The target is a CRP/FNR family transcriptional regulator, an anaerobic regulatory protein from Alteromonadales.

Target sequence: MSLDINKVVIKTSLTSCFGSHFKEVEGANAFIDELAEDAEEVSFAQGEYVFREKDAPEYVYIPESGSLMLERSTASGSRQVFAFLFTGNLAGLSENVSYSFSAKALTNCVVIRISRKLMQDIFDKYPAVAKRYHDVTGHILSLILDQLFIMGQKSAHQRLAHFLLDMEHRLGRGTHRFLLPMSRQDIADYLGMSLETASRGFSKLKKDGLISIESNYQITVTDSEKLISYAD

Starting nanobody, numbered sequentially along the chain: QVQLVESGGGLVQAGGTLKLSCAASGSISIMSQLAWYRQAPGKQRELVASIIGGYFISYADSVKGRFTISKDNAENTLYLRMNSLKPEDTAVYYCKATRLSGFTLNEYWGQGTQVTVSS

Here is the predicted structure of the unmutated complex.
Amino acid sequence: MSLDINKVVIKTSLTSCFGSHFKEVEGANAFIDELAEDAEEVSFAQGEYVFREKDAPEYVYIPESGSLMLERSTASGSRQVFAFLFTGNLAGLSENVSYSFSAKALTNCVVIRISRKLMQDIFDKYPAVAKRYHDVTGHILSLILDQLFIMGQKSAHQRLAHFLLDMEHRLGRGTHRFLLPMSRQDIADYLGMSLETASRGFSKLKKDGLISIESNYQITVTDSEKLISYAD
Amino acid sequence: QVQLVESGGGLVQAGGTLKLSCAASGSISIMSQLAWYRQAPGKQRELVASIIGGYFISYADSVKGRFTISKDNAENTLYLRMNSLKPEDTAVYYCKATRLSGFTLNEYWGQGTQVTVSS
């Protein structure tokens, strides 16, 4: 794979992780260049696990193409879906002695993997980058904690509407039409609702003319203003 | 990509009022944070006011009781109403939107609008 393609994906992911002005941080370009030199491209088939919870966290992963899902089983055997990851999203960086989640390919994927030890060693070489990472991580944590409280105030219908607006933004490529790579069950587990509730939510949004559904996976937002109001 | 455009700045005498607007090209209802920042000459950019998730509103100590942040999701517009303006409020005011999706943080900034408060 071309070094320039790896650098673009890595830079996009790291810019998103470190916030605005990351490229102005002392050593940022050299930091990215070092990561790109050791990066490997690995393919996964739909349904394969990129890594499993409790495995040794040897790598950080960045999807180049395709989609991943972070999931974890509870002691009762039920499943929590934590996040959906798309091109340039980073997984595995903040893990402890083992991965806290499994990463499952939702589609055929090509991912870039980077040694986690190498990334940690390189942080030591670039203290300004390391400081930026700490600052951004603290900001993200604050936003996550506030978001958890806010989502606890929303009904199932509000959460589904908000999810679809988020997917439109992330997957629509500037249009109102997008392909959902995850199942209705995955969406239900992500939003903390039953499959039945999620299915009824999709049906109601369709009936009310806010979305159209061409398959279980292909969505068009047909009335953005009403969908936005619905998410409030 | 979301574009943000500020308006409503200008010259005003101390004690006056201005209302800033920030028009967004995309939905603001799904943003994790909407905020106003300002940067005075020779100073670092500082947070003035923010809305997190449409519920949590906070203000810098220097503007509490004088400034009000609000939004209109249907119009995709963020507002800052500034009352009892002081010369110290003179700055370029920037609109910011932040979207957190999983572990990815996307930030969008406006170009800024100048506010000048004369004594």

Nothing here has been made or tested in a laboratory: the structures and the effects on binding are all computed.

Step 1 makes the replacement S29K, in CDR1. Predicted binding is improved, so Lys29 is carried forward. Ser29 sits near the target's Leu165, Ile228 and Asp232 but makes little of them. Lys29 lies against Ile228, hydrogen-bonds to Ser229 and forms a salt bridge with Asp232. The likely benefit is charge: a positive side chain now faces a negative one.

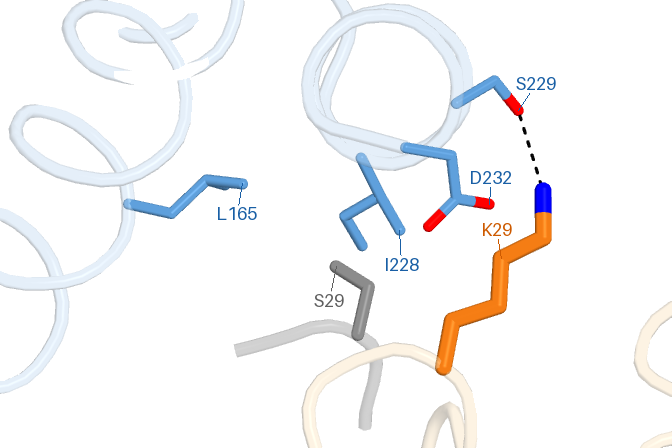
Close-up of S29K, with the old side chain gray, the new one orange and the target's Leu165, Ile228, Ser229 and Asp232 blue. Dashes in these pictures mark polar contacts in a single prediction; the text counts only contacts that most of the models share.

Step 2 combines I52T in CDR2 with G102S and L105V in CDR3. The trio scores far below the incumbent in predicted binding and is dropped. In the incumbent, Ile52 rests on the target's Leu143 and Asp146, Leu105 covers His139 and Ile140, and Gly102 only comes near Asp166 and Arg170. The model finds no reliable placement for the variant, so its new contacts cannot be read. Thr52 is more polar and Val105 smaller than what they replace, which may weaken the greasy contacts, but the three effects cannot be separated.

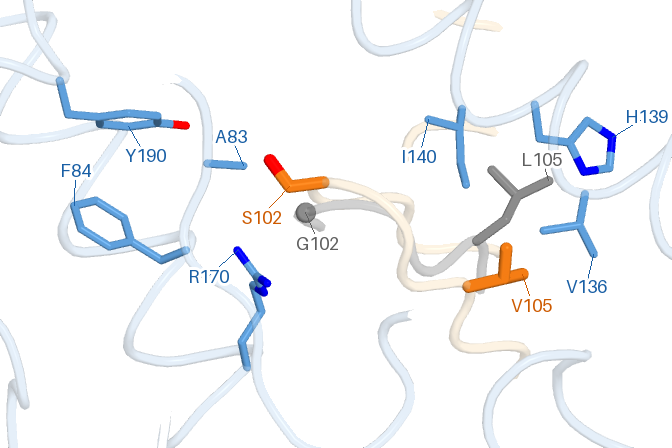
Close-up of L105V and G102S, with the target's Ala83, Phe84, Val136, His139, Ile140, Arg170 and Tyr190.

Step 3 stays in CDR3 with L100F, F103Y and L105V. Together they are predicted to destabilize the complex badly, and the incumbent stands. Before the change, Leu100 nestles among the target's Ile140, Leu143 and Ile144, Phe103 lies on Phe82, Ala83, Leu85 and Ile144, and Leu105 covers His139 and Ile140. Again no trustworthy pose emerges. Tyr103 would bring a hydroxyl into largely greasy surroundings, a possible cost, though no single replacement can be blamed.

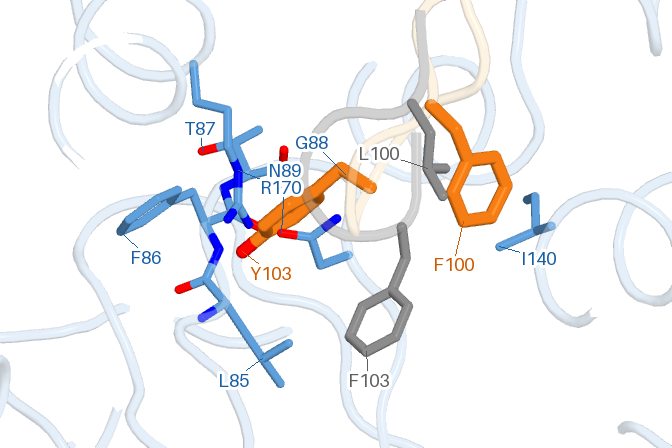
Close-up of F103Y and L100F, the variant laid onto the earlier design's pose, with the target's Leu85, Phe86, Thr87, Gly88, Asn89, Ile140 and Arg170.

Step 4 joins K29L in CDR1, I52H in CDR2 and R99K in CDR3. A large predicted gain follows, and all three become part of the incumbent. Leu29 gives up the lysine's salt bridge with the target's Asp232 but packs against His162, Ile228, Ala231 and Asp232, while the binder's Asn73 picks up a hydrogen bond to Asp232. His52 trades contact with Leu143 and Asp146 for a hydrogen bond to Asp146. Lys99 loses the arginine's hydrogen bonds to His169 and the backbone of Leu165, yet still touches His169 and gains a salt bridge with Asp166. One blemish is Glu75, now close to the target's like-charged Glu225. The set plausibly pairs greasy with greasy and polar with acidic, but which replacement matters most is unknown.

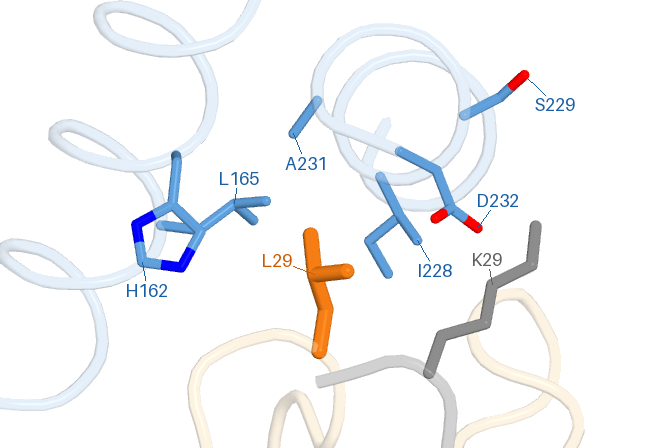
Close-up of K29L, with the target's His162, Leu165, Ile228, Ser229, Ala231 and Asp232.

Step 5 makes one replacement in CDR3, G102L. Predicted binding is weaker, and Gly102 is retained. Glycine merely approaches the target's Ala83, whereas Leu102 gains real contact with Phe82, Ala83 and Leu85. Meanwhile its neighbors lose ground: Ser101 leaves Arg170, Phe103 leaves Ile144 and Leu105 leaves His139. The added bulk may push the loop out of its better arrangement.

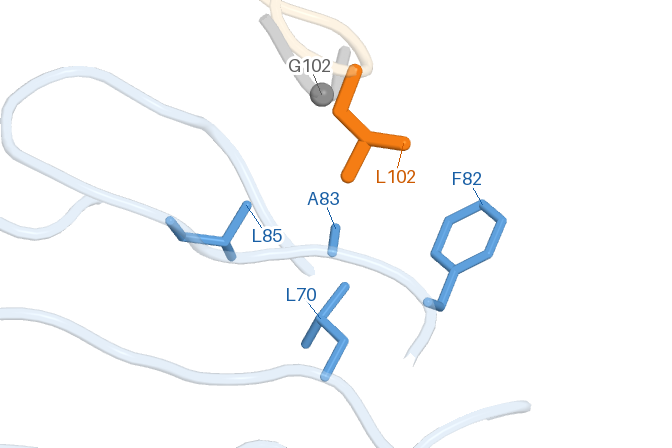
Close-up of G102L, with the target's Leu70, Phe82, Ala83 and Leu85.

Step 6 tests L105Q, also in CDR3. The variant scores below the incumbent in predicted binding, so Leu105 stays. The leucine rests on the target's His21, His139 and Ile140, and its backbone hydrogen-bonds to His21. Gln105 keeps only Ile140. Nearby, Ser32 loses Leu143, Gln33 its hydrogen bond to His139, and Ser101 its contact with Arg170. A polar side chain is probably a poor match for this mostly greasy spot.

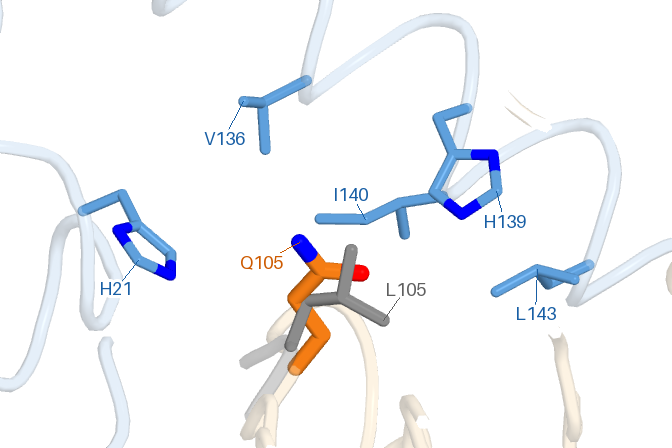
Close-up of L105Q, with the target's His21, Val136, His139, Ile140 and Leu143.

Step 7 turns to CDR1 with I30L, a swap of one greasy side chain for another of the same size. It brings a predicted loss and is not kept. Leu30 touches the same target residues as Ile30 did: His162, Leu165, Asp166 and His169. The differences lie elsewhere, as Ser101 leaves Arg170, Tyr108 loses both its packing and its hydrogen bond with His169, and Lys99 comes near the like-charged Arg170. The contacts at position 30 itself do not explain the result; the branching of the side chain may matter.

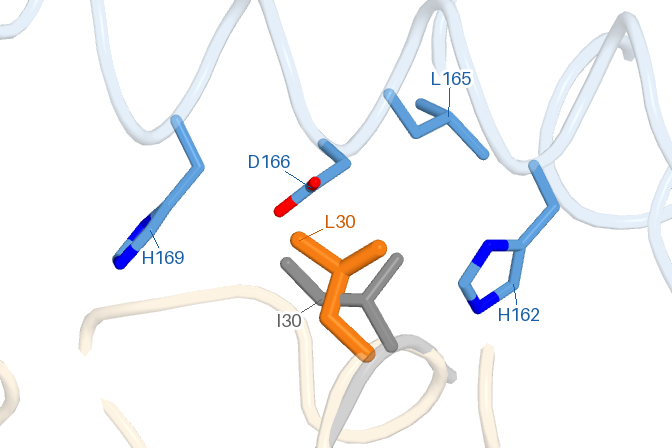
Close-up of I30L, with the target's His162, Leu165, Asp166 and His169.

Step 8 spreads three replacements across the loops: S27L in CDR1, G53A in CDR2 and E107D in CDR3. Predicted binding is reduced, and none is adopted. Ala53 gains contact with the target's Asp146 and Ile150 and a backbone hydrogen bond to Asp146. Asp107 exchanges the glutamate's contact with His21 for a backbone hydrogen bond to Ser20, and Leu27 makes little of His169. However, the whole pose moves, and Leu29 loses His162, Ala231 and Asp232. Ile28 and Ile30 recover some contact with Ile228, Ala231 and Asp232. Losing the packing of Leu29 may outweigh the gains, but the cause cannot be assigned to one replacement.

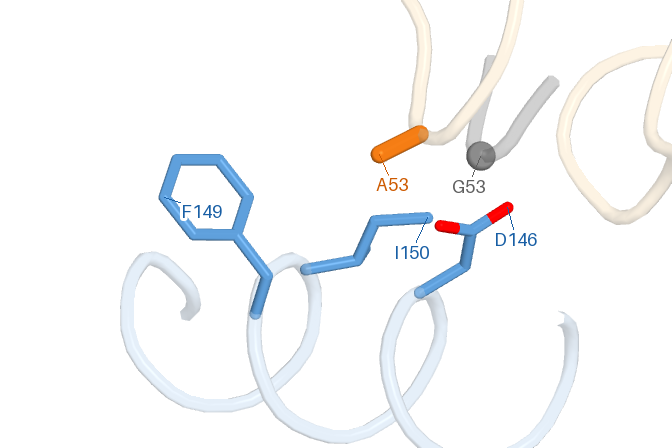
Close-up of G53A, with the target's Asp146, Phe149 and Ile150.

Step 9 places a long, charged side chain in CDR1 with S32R. This is predicted to destabilize the complex, and Ser32 remains. Arg32 keeps the serine's contact with the target's Leu143 and adds packing and a hydrogen bond to Gln147. In exchange, Leu100 loses Leu143, and Leu105 loses His21 along with its backbone hydrogen bond there. The larger side chain may gain its own contacts at the expense of its greasy neighbors.

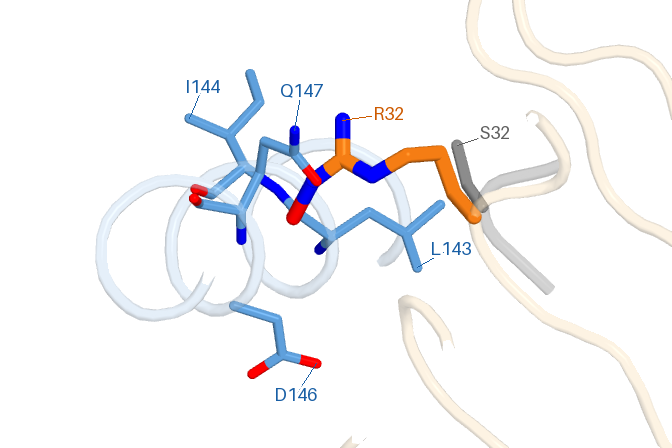
Close-up of S32R, with the target's Leu143, Ile144, Asp146 and Gln147.

Step 10 makes the small replacement S101T in CDR3. Predicted binding is essentially unchanged, so the incumbent stays as it is. Both side chains lie against the target's Arg170. Around them, His52 gains contact with Asp146, Phe103 with Phe101, and Glu107 a salt bridge with Arg132, while Thr104 loses its hydrogen bond to Asn89 and Tyr108 its packing on His169. One extra methyl group is a modest change, and these gains and losses may roughly cancel.

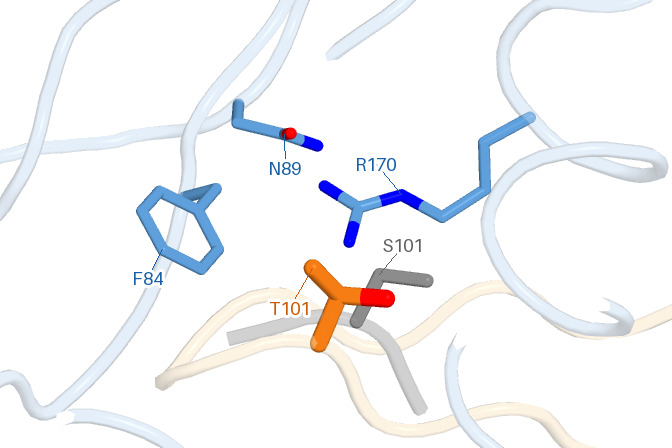
Close-up of S101T, with the target's Phe84, Asn89 and Arg170.

Step 11 returns to CDR1 with I30N. The predicted loss is large, and Ile30 is kept. The isoleucine lies among the target's His162, Leu165, Asp166 and His169; Asn30 holds on to His169 alone. The pose shifts, with Leu29 leaving Ala231 and Asp232 for Leu165, and Ser32 taking over from Gln33 a hydrogen bond to His139. A polar side chain likely fills this partly greasy site less well.

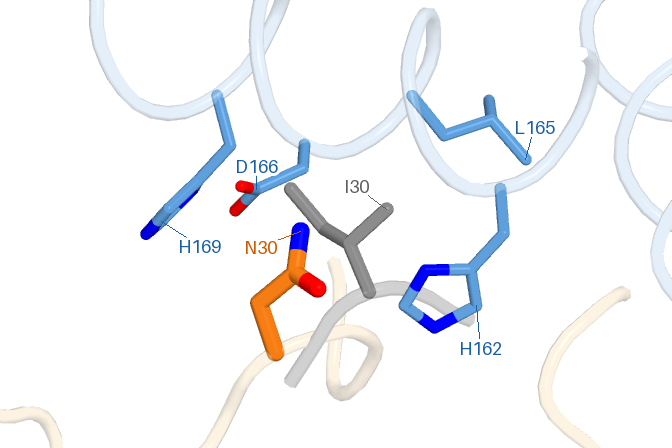
Close-up of I30N, with the target's His162, Leu165, Asp166 and His169.

Step 12 pairs Y55F in CDR2 with F103I and L105F in CDR3. The combination scores below the incumbent in predicted binding and goes no further. Phe55 keeps the target's Ile150 and adds Phe149. Ile103 swaps Ile144 for Phe82, while Phe105 gives up His21 and His139 for Gly19 and Val136, holding Ile140. Glu107 and Trp109 gain hydrogen bonds to Ser20, but Gln33 loses His139, Leu100 loses Ile140 and Ser101 loses Arg170. Altered shapes in CDR3 may upset its packing, though the replacements cannot be judged separately.

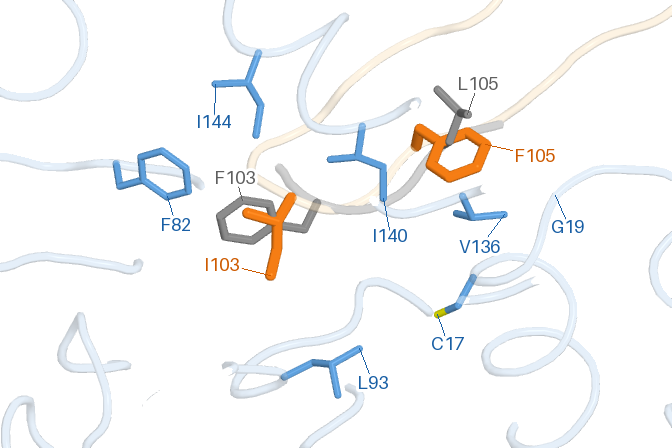
Close-up of L105F and F103I, with the target's Cys17, Gly19, Phe82, Leu93, Val136, Ile140 and Ile144.

Step 13 changes a CDR3 residue that has no steady contact with the target, through N106E. Predicted binding is stronger, and Glu106 joins the incumbent. It forms a hydrogen bond to the target's His169, while Tyr108 gives up its own bond to that histidine. An acidic side chain plausibly suits histidine, which can carry a positive charge.

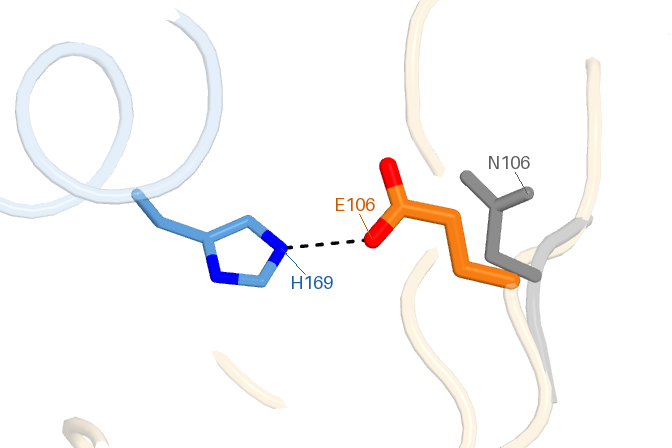
Close-up of N106E, with the target's His169.

Step 14 brings together F56I in CDR2 and T104Y and E106M in CDR3. Predicted binding is far weaker, and the incumbent is unchanged. Ile56 loses the phenylalanine's hold on the target's Asp146 and Phe149. Tyr104 keeps Asn89 and adds Cys17 and Leu90, with a hydrogen bond to the backbone of Leu90, but drops the threonine's hydrogen bond to Asn89. Met106 cannot replace the glutamate's hydrogen bond to His169, although Tyr108 regains one. Lost aromatic surface and lost polar pairing may both contribute; their shares are unknown.

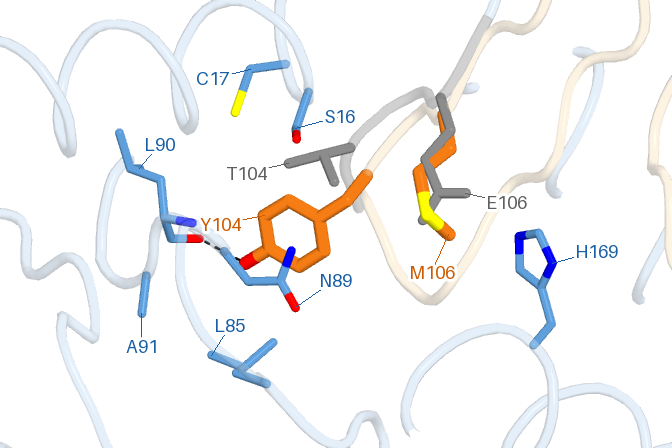
Close-up of T104Y and E106M, with the target's Ser16, Cys17, Leu85, Asn89, Leu90, Ala91 and His169.

Step 15 applies T98D, G102E and L105I, all in CDR3. Predicted binding is reduced, and the trio is set aside. On paper, much is gained: Asp98 hydrogen-bonds to the target's His139, and Glu102 packs on Ala83 and Leu85, forms a salt bridge with Arg170 and hydrogen-bonds to Tyr190. Ile105 keeps His139 and Ile140 and adds Leu143 plus a backbone-to-backbone hydrogen bond with Ser16. The hydrogen bonds from Gln33 to His139 and Thr104 to Asn89 disappear, but the contacts do not clearly account for the loss.

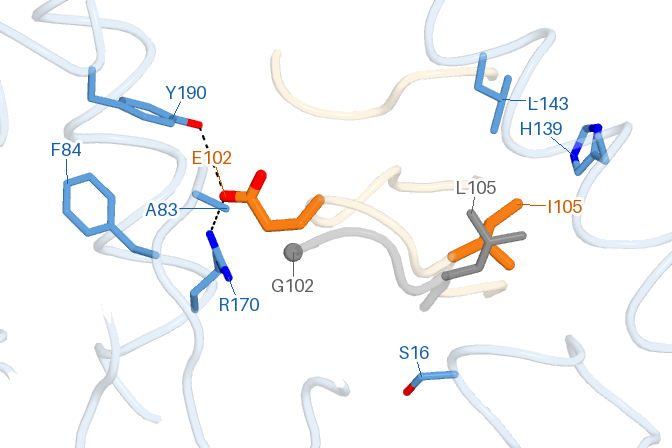
Close-up of L105I and G102E, with the target's Ser16, Ala83, Phe84, His139, Leu143, Arg170 and Tyr190.

Step 16 makes the single replacement L105Y in CDR3. It scores below the incumbent in predicted binding, and Leu105 is retained. Tyr105 keeps the target's His139 and Ile140 and adds Gly19 and Leu143. Elsewhere, Gln33 loses its hydrogen bond to His139 and Phe103 its contact with Ile144. The larger ring may disturb neighbors that leucine leaves in place.

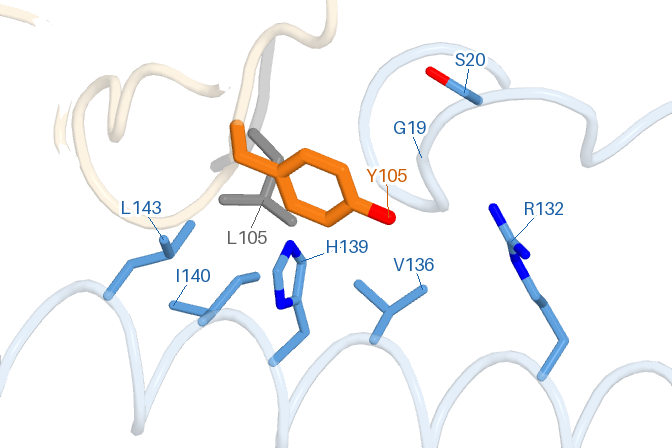
Close-up of L105Y, with the target's Gly19, Ser20, Arg132, Val136, His139, Ile140 and Leu143.

The overall best is therefore the design from step 13, carrying S29L, I52H, R99K and N106E relative to the start, with a large predicted gain over it.

Best design: QVQLVESGGGLVQAGGTLKLSCAASGSILIMSQLAWYRQAPGKQRELVASIHGGYFISYADSVKGRFTISKDNAENTLYLRMNSLKPEDTAVYYCKATKLSGFTLEEYWGQGTQVTVSS

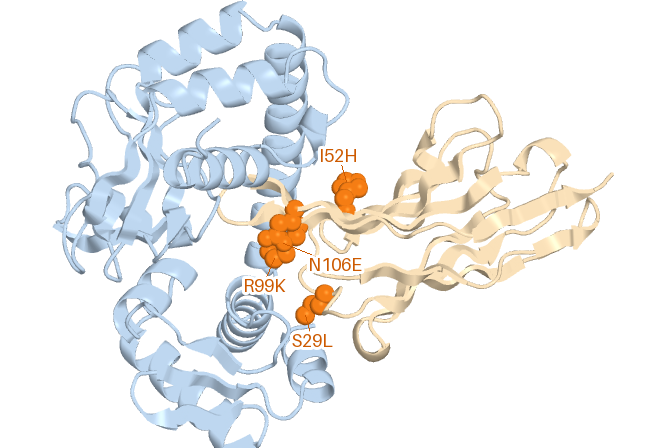
The whole final complex, with the target pale blue, the binder pale orange and the side chains that differ from the start shown as orange spheres.

The predictions favor a binder with a greasy core and polar contacts around it. In CDR1, position 30 favors isoleucine: leucine does worse and asparagine much worse. Position 29 rewards reaching the target's Ile228 and Asp232; lysine improves on serine, and leucine belongs to the stronger set that follows. In CDR3, leucine at 105 outperforms glutamine and tyrosine in single tests, while valine, isoleucine and phenylalanine appear only in losing combinations. Leu100 and Phe103 fill the greasy surface around Ile144, though their replacements were never tested alone.

Around this core, the target's acidic and histidine side chains favor polar partners: His52 for Asp146, Lys99 for Asp166 and Glu106 for His169. Only Glu106 has support from a single replacement; the other two arrived together with Leu29. Position 101 tolerates serine or threonine.

The main thing to avoid is bulk that wins contacts locally but costs them nearby. Leucine at 102 and arginine at 32 both show this pattern, and glutamate at 102 also sits in a losing set. Polar side chains at 30 or 105 are best avoided too. A new contact is worth having only if the neighboring ones survive it.